The target is the ribonuclease VapC from Actinomycetes: MSYLLDTNVLSETRKRQCNAGVRRWISGIDPERLHVSVITVGELGRGVARLRQRGDQEQADMFERWLDDLIDGFGSRVLSVDSRVVRGWSAQPVSRTMPTADALIAATAAVYSLTLVTRNTADFDGVGIQLVNPFDNA

The starting binder is a nanobody, numbered sequentially along its chain: QVQLVETGGGLVQPGGSLKLSCAASGSTDSINTMGWYRQAPGKQRELVATMFNDEPKNSEDSVKGRFTISRDNAKNTVYLQMNSLKPEDTAVYYCNAGVWYNRKLQYWGQGTQVTVSS

Here is the predicted structure of the unmutated complex.
């Protein structure tokens, strides 16, 4: 079983008091089975930008270094949005009002046959992908 | 790079105690997993205890209640307190440190011998 991690799960791992369910779930998974979307990398990068905008330069530097290490560590397990993923996105039901970033993440999970790991499983209900909420396993 | 140095091994009689130490130095900013493995002669290296972001977890039921992992956050040092030692605990004990998302960023110490015999 291979997995796609969302922004909330990755952000949780940065916390000193990381949620116990997330800690247990991550410790039980072979890292080679873990993936992230470039969309998620972008969302984390926007978080760095927001810290810099409000003047939190030390925190922004630490967050950016962590993000750079994460990108390097995942390597090829950082998944791009290519034509296959956008075709998967376009095939989703048009009646759903899902933010484009979430729809692309769901399409990535579907195209690569990954289970999406997220706190917000309700946000992805009805798109036909496997979901796991590690926060509930506390 | 990260260097790990184990200390505290030795010869002890059954029922005795030892405390192993592992000090991490170097580029430790990304390290969030530290732990202990052991390898007896002719056997595979096996997980004894690990710590993820200060959360301990023992891997082996046979050591549960006898071995306790702990950490000194100020020193980047992890400890293994071993009580009620048995001859089957005889092994080389290795410190390991790493990053949870990257199997290739794993670091190992050179090991410390623990021998439990009468």
């Amino acid at each position: 079983m291979s997995y796609l991690l969302d922004t909330n799960v990755l952000s949780e791992t940065r916390k000193r008091q990381c949620n116990a369910g997330v800690r247990r779930w991550i410790s039980g998974i072979d890292p080679e089975r873990l993936h992230v979307s470039v969309i998620t990398v972008g969302e984390l990068g926007r978080g760095v930008a927001r810290l810099r905008q409000r003047g939190d330069q030390e925190q922004a530097d630490m967050f950016e270094r962590w993000l750079d290490d994460l990108i390097d560590g995942f390597g090829s397990r950082v998944l791009s949005v290519d034509s296959r993923v956008v075709r998967g996105w376009s095939a989703q039901p048009v009646s759903r009002t899902m933010p484009t970033a979430d729809a692309l993440i769901a399409a990535t999970a579907a195209v690569y046959s990954l289970t999406l790991v997220t706190r917000n499983t309700a946000d992805f209900d009805g798109v036909g992908i496997q979901l796991v909420n590690p926060f509930d396993n506390a | 790079q990260v260097q790990l140095v184990e200390t505290g091994g030795g010869l002890v009689q059954p029922g005795g105690s030892l405390k192993l130490s592992c000090a991490a130095s170097g580029s430790t900013d990304s390290i969030n997993t530290m732990g202990w493995y052991r390898q007896a002669p002719g056997k595979q290296r096996e997980l004894v205890a690990t710590m993820f972001n200060d959360e301990p977890k023992n891997s082996e039921d046979s050591v549960k209640g006898r071995f306790t992992i702990s950490r000194d956050n100020a020193k980047n040092t992890v400890y293994l307190q071993m009580n009620s030692l048995k001859p089957e605990d005889t092994a080389v004990y290795y410190c390991n440190a790493g990053v949870w998302y990257n199997r290739k960023l794993q670091y190992w110490g050179q090991g410390t011998q623990v021998t439990v015999s009468s």

All structures and changes in binding described here are predicted, not measured.

The starting binder has no reliable pose, so its contacts are unknown. Does threonine in place of its Asn53 (CDR2), with glutamate in place of Tyr101 (CDR3), impair binding? Yes, predicted binding falls. This variant also lacks a reliable pose, so no contact explains the loss, and the starting design stays.

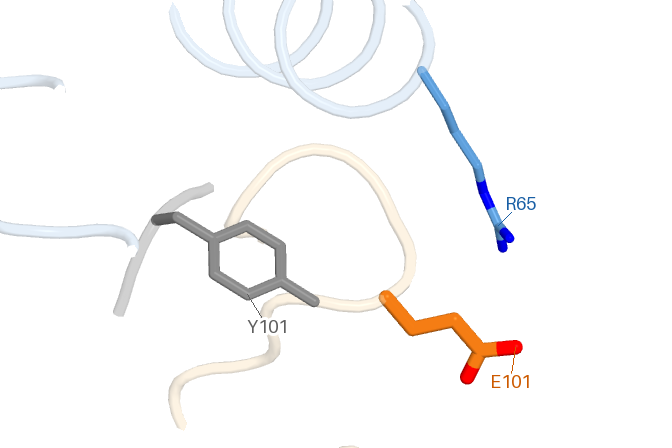
Glutamate in place of Tyr101 near target Arg65, with the old binder laid onto the new pose, old side chain gray, new one orange and target residues blue. In every panel, a dashed line is a polar contact in that particular model; the text follows the consensus of the predictions, so the two can differ.

Suppose only improvements are worth keeping. Does isoleucine in place of Phe52 (CDR2), with threonine in place of Asn102 (CDR3), qualify? It does: computed binding goes up, and this becomes the best design so far. A credible pose appears, in which Ile52 makes no lasting contact and Thr102 grazes the target's Pro31, Glu32, Gly73 and Arg77. The smaller or β-branched side chains may help the loops settle, but neither swap can be credited alone.

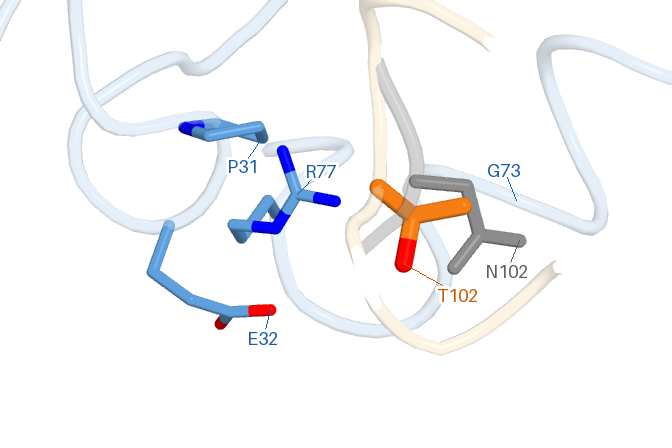
Threonine in place of Asn102, with target Pro31, Glu32, Gly73 and Arg77.

Binder Lys57, in CDR2, has no stable contact with the target. Does a variant with arginine in its place bind less well than the best design so far? No, it is predicted to bind about as well. Arginine keeps the positive charge and likewise finds no partner, so Lys57 stays.

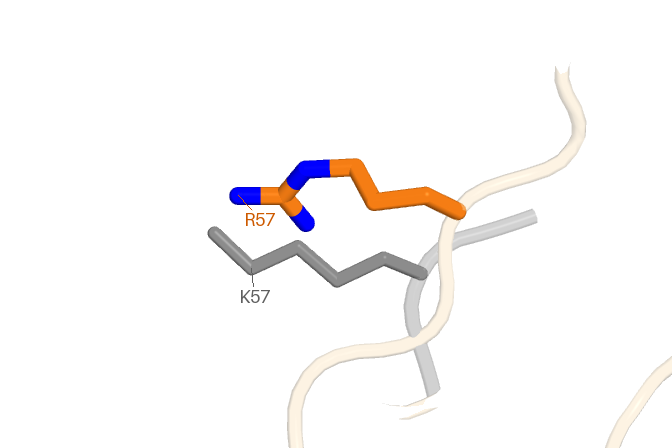
Arginine in place of Lys57, with no target residue close enough to draw.

In CDR1, binder Ser27 brushes target Arg65 and Asp69, and Ser30 hydrogen-bonds to target Trp66. Binder Tyr101 rests on target Asp69, Leu70, Gly73 and Phe74, with a backbone hydrogen bond to Arg77, while Thr102 makes its glancing contacts. Does putting proline in place of Ser27, leucine in place of both Ser30 and Tyr101, and tyrosine in place of Thr102 strengthen binding? No, modelled binding gets much weaker, and the swaps are dropped. The pose becomes uncertain. Losing the ring at 101 or the hydroxyl at 30 could be responsible, though four simultaneous changes obscure the cause.

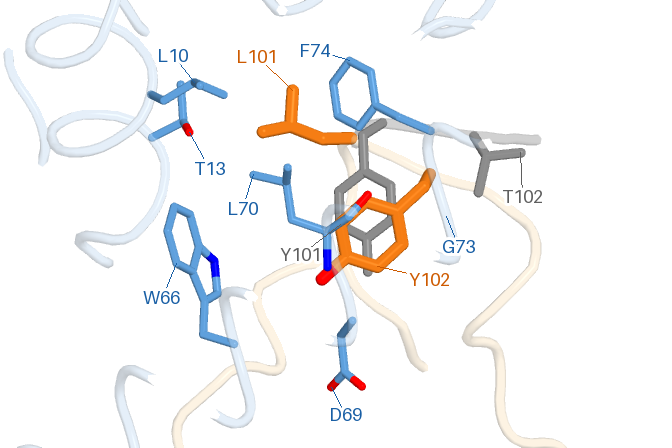
Leucine in place of Tyr101 and tyrosine in place of Thr102, with target residues including Asp69, Leu70, Gly73 and Phe74.

If the best design so far acquires only tyrosine in place of Ser27, which lightly touches target Arg65 and Asp69, which way does binding move? Probably nowhere: the prediction is about flat, and serine stays. Tyr27 lies against target Met62 and Arg65 and hydrogen-bonds to the latter. These contacts may be too peripheral to add much.

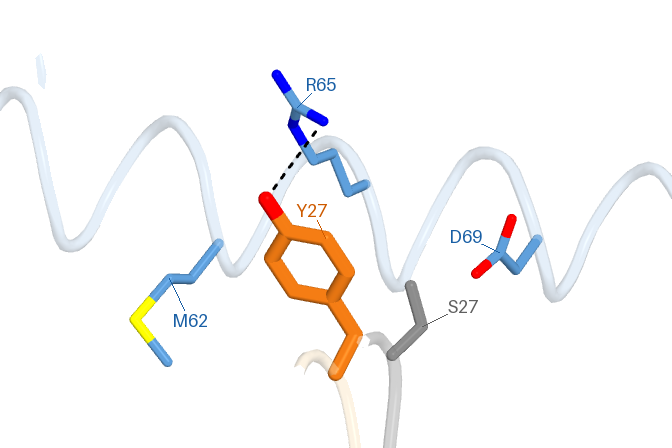
Tyrosine in place of Ser27, with target Met62, Arg65 and Asp69.

How does glycine in place of that same Ser27 look, paired with histidine in place of Tyr101, the ring covering target Leu70 and Phe74? Poor: predicted binding deteriorates sharply, and neither swap is kept. No dependable pose remains. Histidine is smaller and more polar than tyrosine and may cover this greasy patch badly, although glycine could also loosen CDR1.

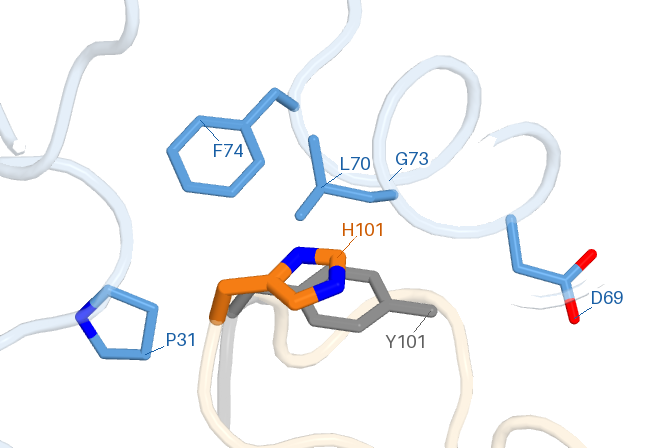
Histidine in place of Tyr101, with target Pro31, Asp69, Leu70, Gly73 and Phe74.

Does tryptophan in place of binder Ser27, again at the fringe of target Arg65 and Asp69, impair binding? No, computed binding is essentially intact, but without a gain serine remains. The indole leans on Arg65. Two large aromatics have now fitted here to no benefit, suggesting that this edge has room but little to offer.

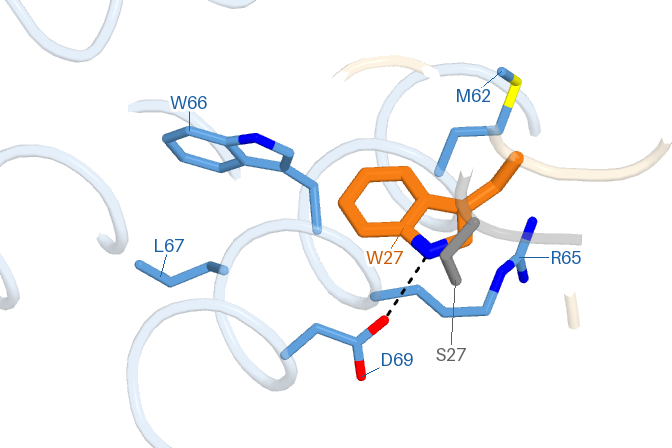
Tryptophan in place of Ser27, with target residues including Met62, Arg65 and Asp69.

Binder Ser27 and Tyr101 sit as before, Asn32 in CDR1 has no regular partner, and Arg103 in CDR3 forms a salt bridge with target Asp30 and lies against Pro31. Does a variant with proline in place of Ser27, threonine in place of Asn32, serine in place of Tyr101 and lysine in place of Arg103 earn its keep? It does not; predicted binding drops steeply. The binder can no longer be placed with confidence. Lysine preserves the charge, whereas serine gives up the whole ring, making position 101 a plausible but unproven cause.

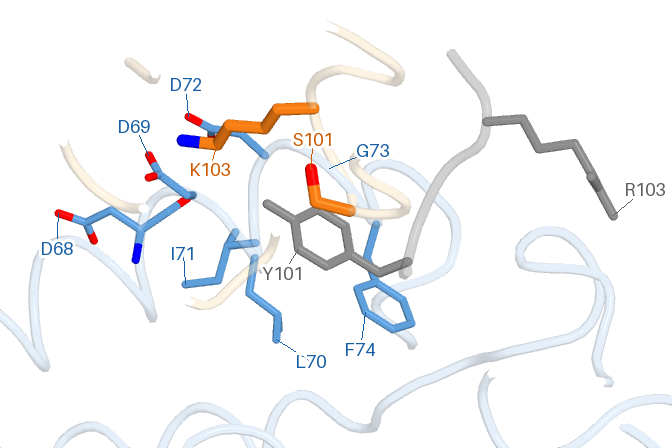
Serine in place of Tyr101 and lysine in place of Arg103, laid onto the earlier pose, with target Asp68 through Phe74.

Binder Asn53 hydrogen-bonds to the target's Ser27. Does a variant with leucine in its place bind less well? No, it is predicted to bind far better and becomes the best design so far. Leu53 nestles against target Thr13, Arg23 and Ile26, with a backbone hydrogen bond to Arg23. The pose shifts: binder Asp29 trades its salt bridge with target Arg14 for one with Arg65, and binder Ser30 leaves Trp66 to contact and hydrogen-bond to Asp69. A nonpolar side chain probably suits the isoleucine, the threonine methyl and the arginine's hydrocarbon stem better than an amide does.

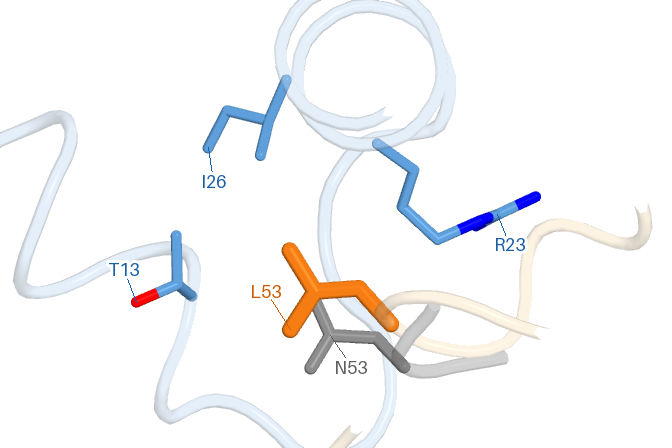
Leucine in place of Asn53, with the old binder laid onto the new pose, beside target Thr13, Arg23 and Ile26.

Binder Ser30 now engages target Asp69, while Thr33 in CDR1 has no lasting contact. In CDR2, Asp54 skims target Arg16 and Arg23, and Glu55 lies along target Arg23, Arg24 and Ser27, forming salt bridges with both arginines. Do asparagine in place of Ser30, valine in place of Thr33, glycine in place of Asp54 and tryptophan in place of Glu55 together strengthen binding? Yes, modelled binding improves, and all four are carried forward.

Asn30 keeps a hydrogen bond to Asp69, Val33 makes no steady contact, and Gly54 just reaches Arg23. Trp55 spreads over target Ala20, Arg23, Arg24 and Ser27. The gain comes despite losing the salt bridges of binder Glu55 and Asp29, and a hydrogen bond from Tyr101 to the target's Leu70 backbone. A broad ring against arginines may be worth more than exposed charge pairs, but its contribution is not isolated.

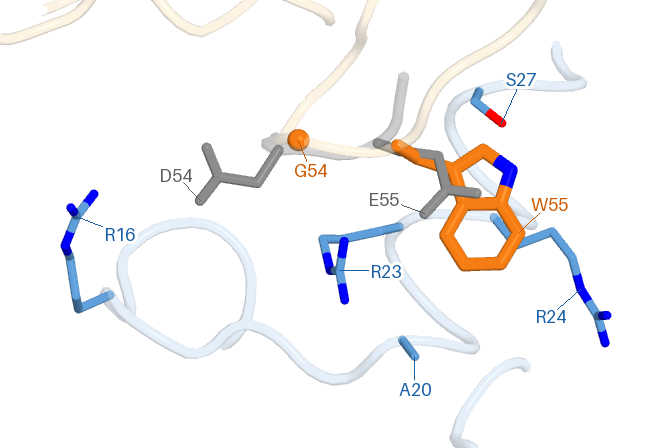
Tryptophan in place of Glu55 and glycine in place of Asp54, with target Arg16, Ala20, Arg23, Arg24 and Ser27.

Binder Leu53 sits on target Thr13, Arg23 and Ile26, and Tyr101 still covers Asp69, Leu70, Gly73 and Phe74. Where does binding go with methionine in place of Leu53 and glutamate in place of Tyr101? Far downward, by prediction, so both are discarded. The pose is no longer trustworthy. Methionine is a fairly mild change, while glutamate brings a negative charge to a largely nonpolar patch beside Asp69, making it the likelier cause.

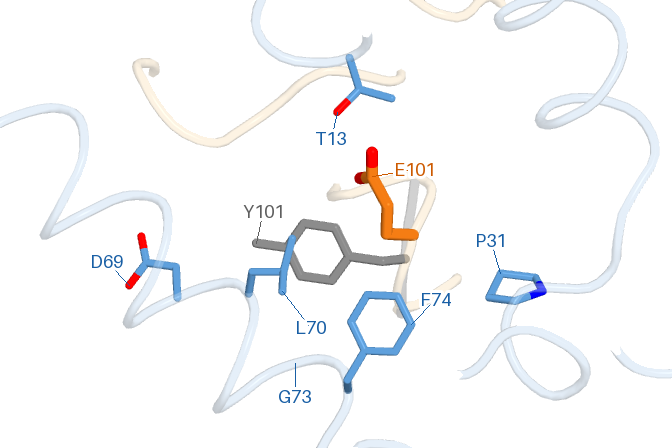
Glutamate in place of Tyr101, laid onto the earlier pose, with target residues including Asp69, Leu70, Gly73 and Phe74.

How does phenylalanine in place of Leu53 look, on that same Thr13, Arg23 and Ile26 surface? Unfavorable: computed binding declines, and leucine stays. Phe53 touches the same three residues and has the backbone hydrogen bond to Arg23. However, binder Asn30 loses its bond to target Asp69, Trp55 leaves Ala20, and binder Arg71 comes close to the like-charged target Arg23. A new hydrogen bond from Thr102 to the target's Gly73 backbone apparently does not compensate. The bulkier ring probably nudges the binder out of its better fit.

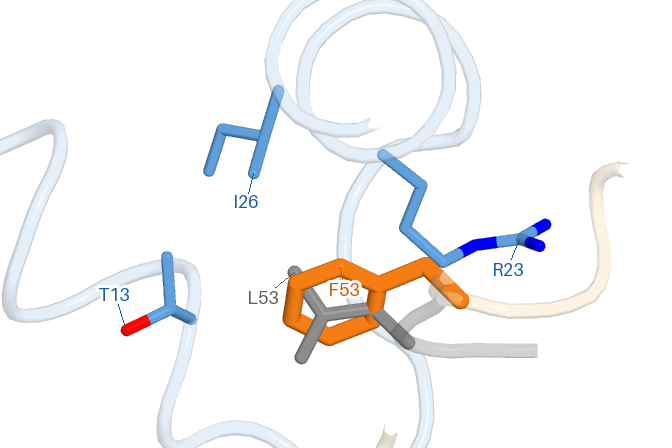
Phenylalanine in place of Leu53, with target Thr13, Arg23 and Ile26.

Binder Asn30 bonds to target Asp69, Gly54 grazes Arg23, and Thr102 rests on Gly73. Trp100, in CDR3, nests among target Leu5, Leu10, Thr13, Ile26, Leu34 and Phe74. Do glutamate in place of Asn30, threonine in place of Gly54, leucine in place of Trp100 and arginine in place of Thr102 impair binding? Yes, severely in the prediction, and none is retained. No convincing pose survives. Leucine may underfill the hydrophobic pocket and Glu30 may repel Asp69, but these effects cannot be separated.

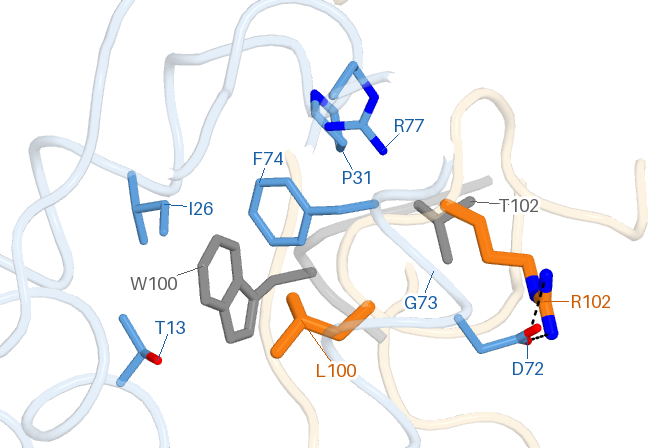
Leucine in place of Trp100 and arginine in place of Thr102, with target residues including Thr13, Ile26, Gly73 and Phe74.

Is threonine in place of Tyr101, which spans target Asp69, Leu70, Gly73 and Phe74, worth keeping on its own? No, predicted binding goes far down. Thr101 retains Gly73, Phe74 and the backbone hydrogen bond to Arg77, but reaches neither Asp69 nor Leu70. Binder Lys57 also loses a hydrogen bond, to the backbone of target Ser27. This single swap shows that the tyrosine side chain matters, probably through its broad coverage of the helix, consistent with the losses in every other variant that replaces it.

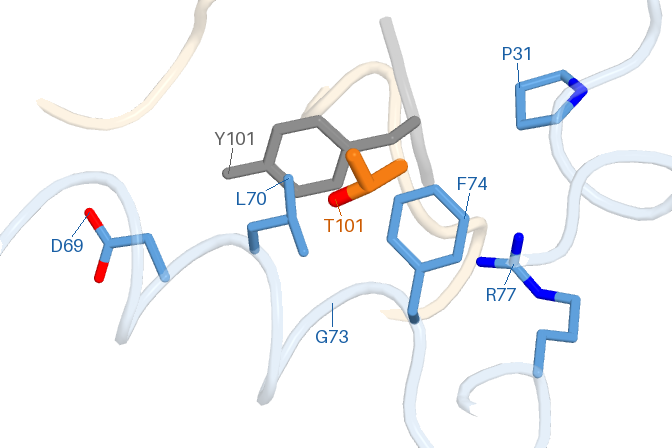
Threonine in place of Tyr101, with target residues including Asp69, Leu70, Gly73, Phe74 and Arg77.

Binder Ile52 now touches target Ser27, Trp55 covers Ala20, Arg23, Arg24 and Ser27, Trp100 occupies its pocket, and Arg103 pairs with Asp30. Does a variant with serine in place of Ile52, aspartate in place of Trp55, leucine in place of Trp100 and tyrosine in place of Arg103 bind less well? Yes, much less well according to the prediction, so it is set aside. Its pose is unresolved. Removing two large rings and a salt bridge together probably costs too much, even though aspartate could in principle pair with the target's arginines.

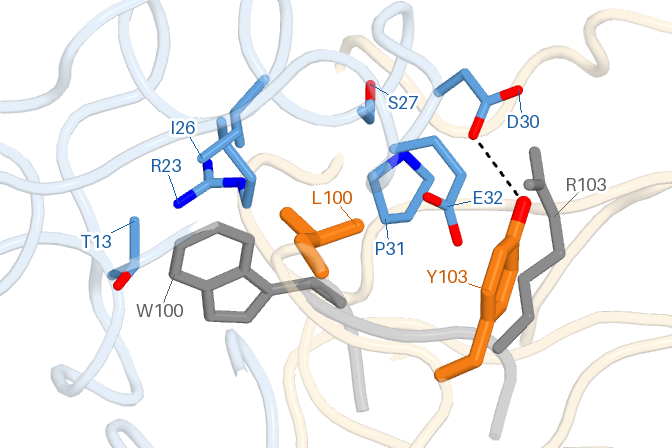
Leucine in place of Trp100 and tyrosine in place of Arg103, with target residues including Thr13, Ile26, Asp30 and Pro31.

The best design overall carries Asn30, Val33, Ile52, Leu53, Gly54, Trp55 and Thr102. It has a confidently modelled interface and is predicted to bind far better than the start: QVQLVETGGGLVQPGGSLKLSCAASGSTDNINVMGWYRQAPGKQRELVATMILGWPKNSEDSVKGRFTISRDNAKNTVYLQMNSLKPEDTAVYYCNAGVWYTRKLQYWGQGTQVTVSS

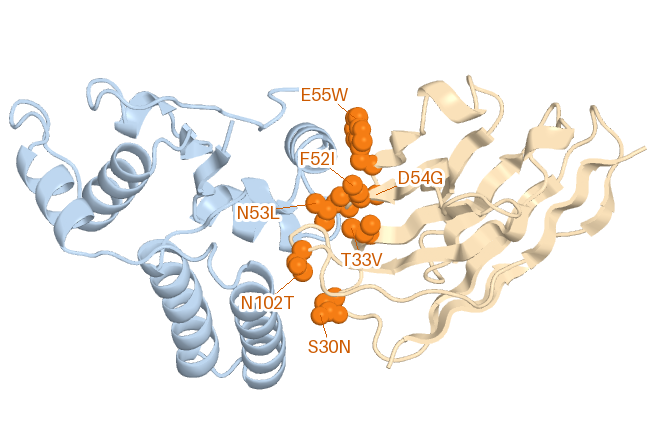
The final complex, with the target pale blue, the binder pale orange and side chains that differ from the start as orange spheres.

For this target, the predictions favor nonpolar and aromatic packing from CDR2 and CDR3. The firmest evidence is for leucine at binder position 53, against target Thr13, Arg23 and Ile26, and tyrosine at 101, across Asp69, Leu70, Gly73 and Phe74. Tryptophans at 100, in the hydrophobic pocket, and at 55, over Arg23 and Arg24, also appear to carry the interface, though both are tested only alongside other swaps. Around this core, binder Asn30 hydrogen-bonds to target Asp69, Arg103 pairs with Asp30, Thr102 rests on Gly73, and Ile52 and Lys57 meet target Ser27.

The predictions argue against a small or charged residue at 101, against asparagine or the bulkier phenylalanine at 53 and, more tentatively, against shrinking either tryptophan. Large rings at binder position 27 and arginine at 57 bring no predicted gain in the earlier pose where they are tried.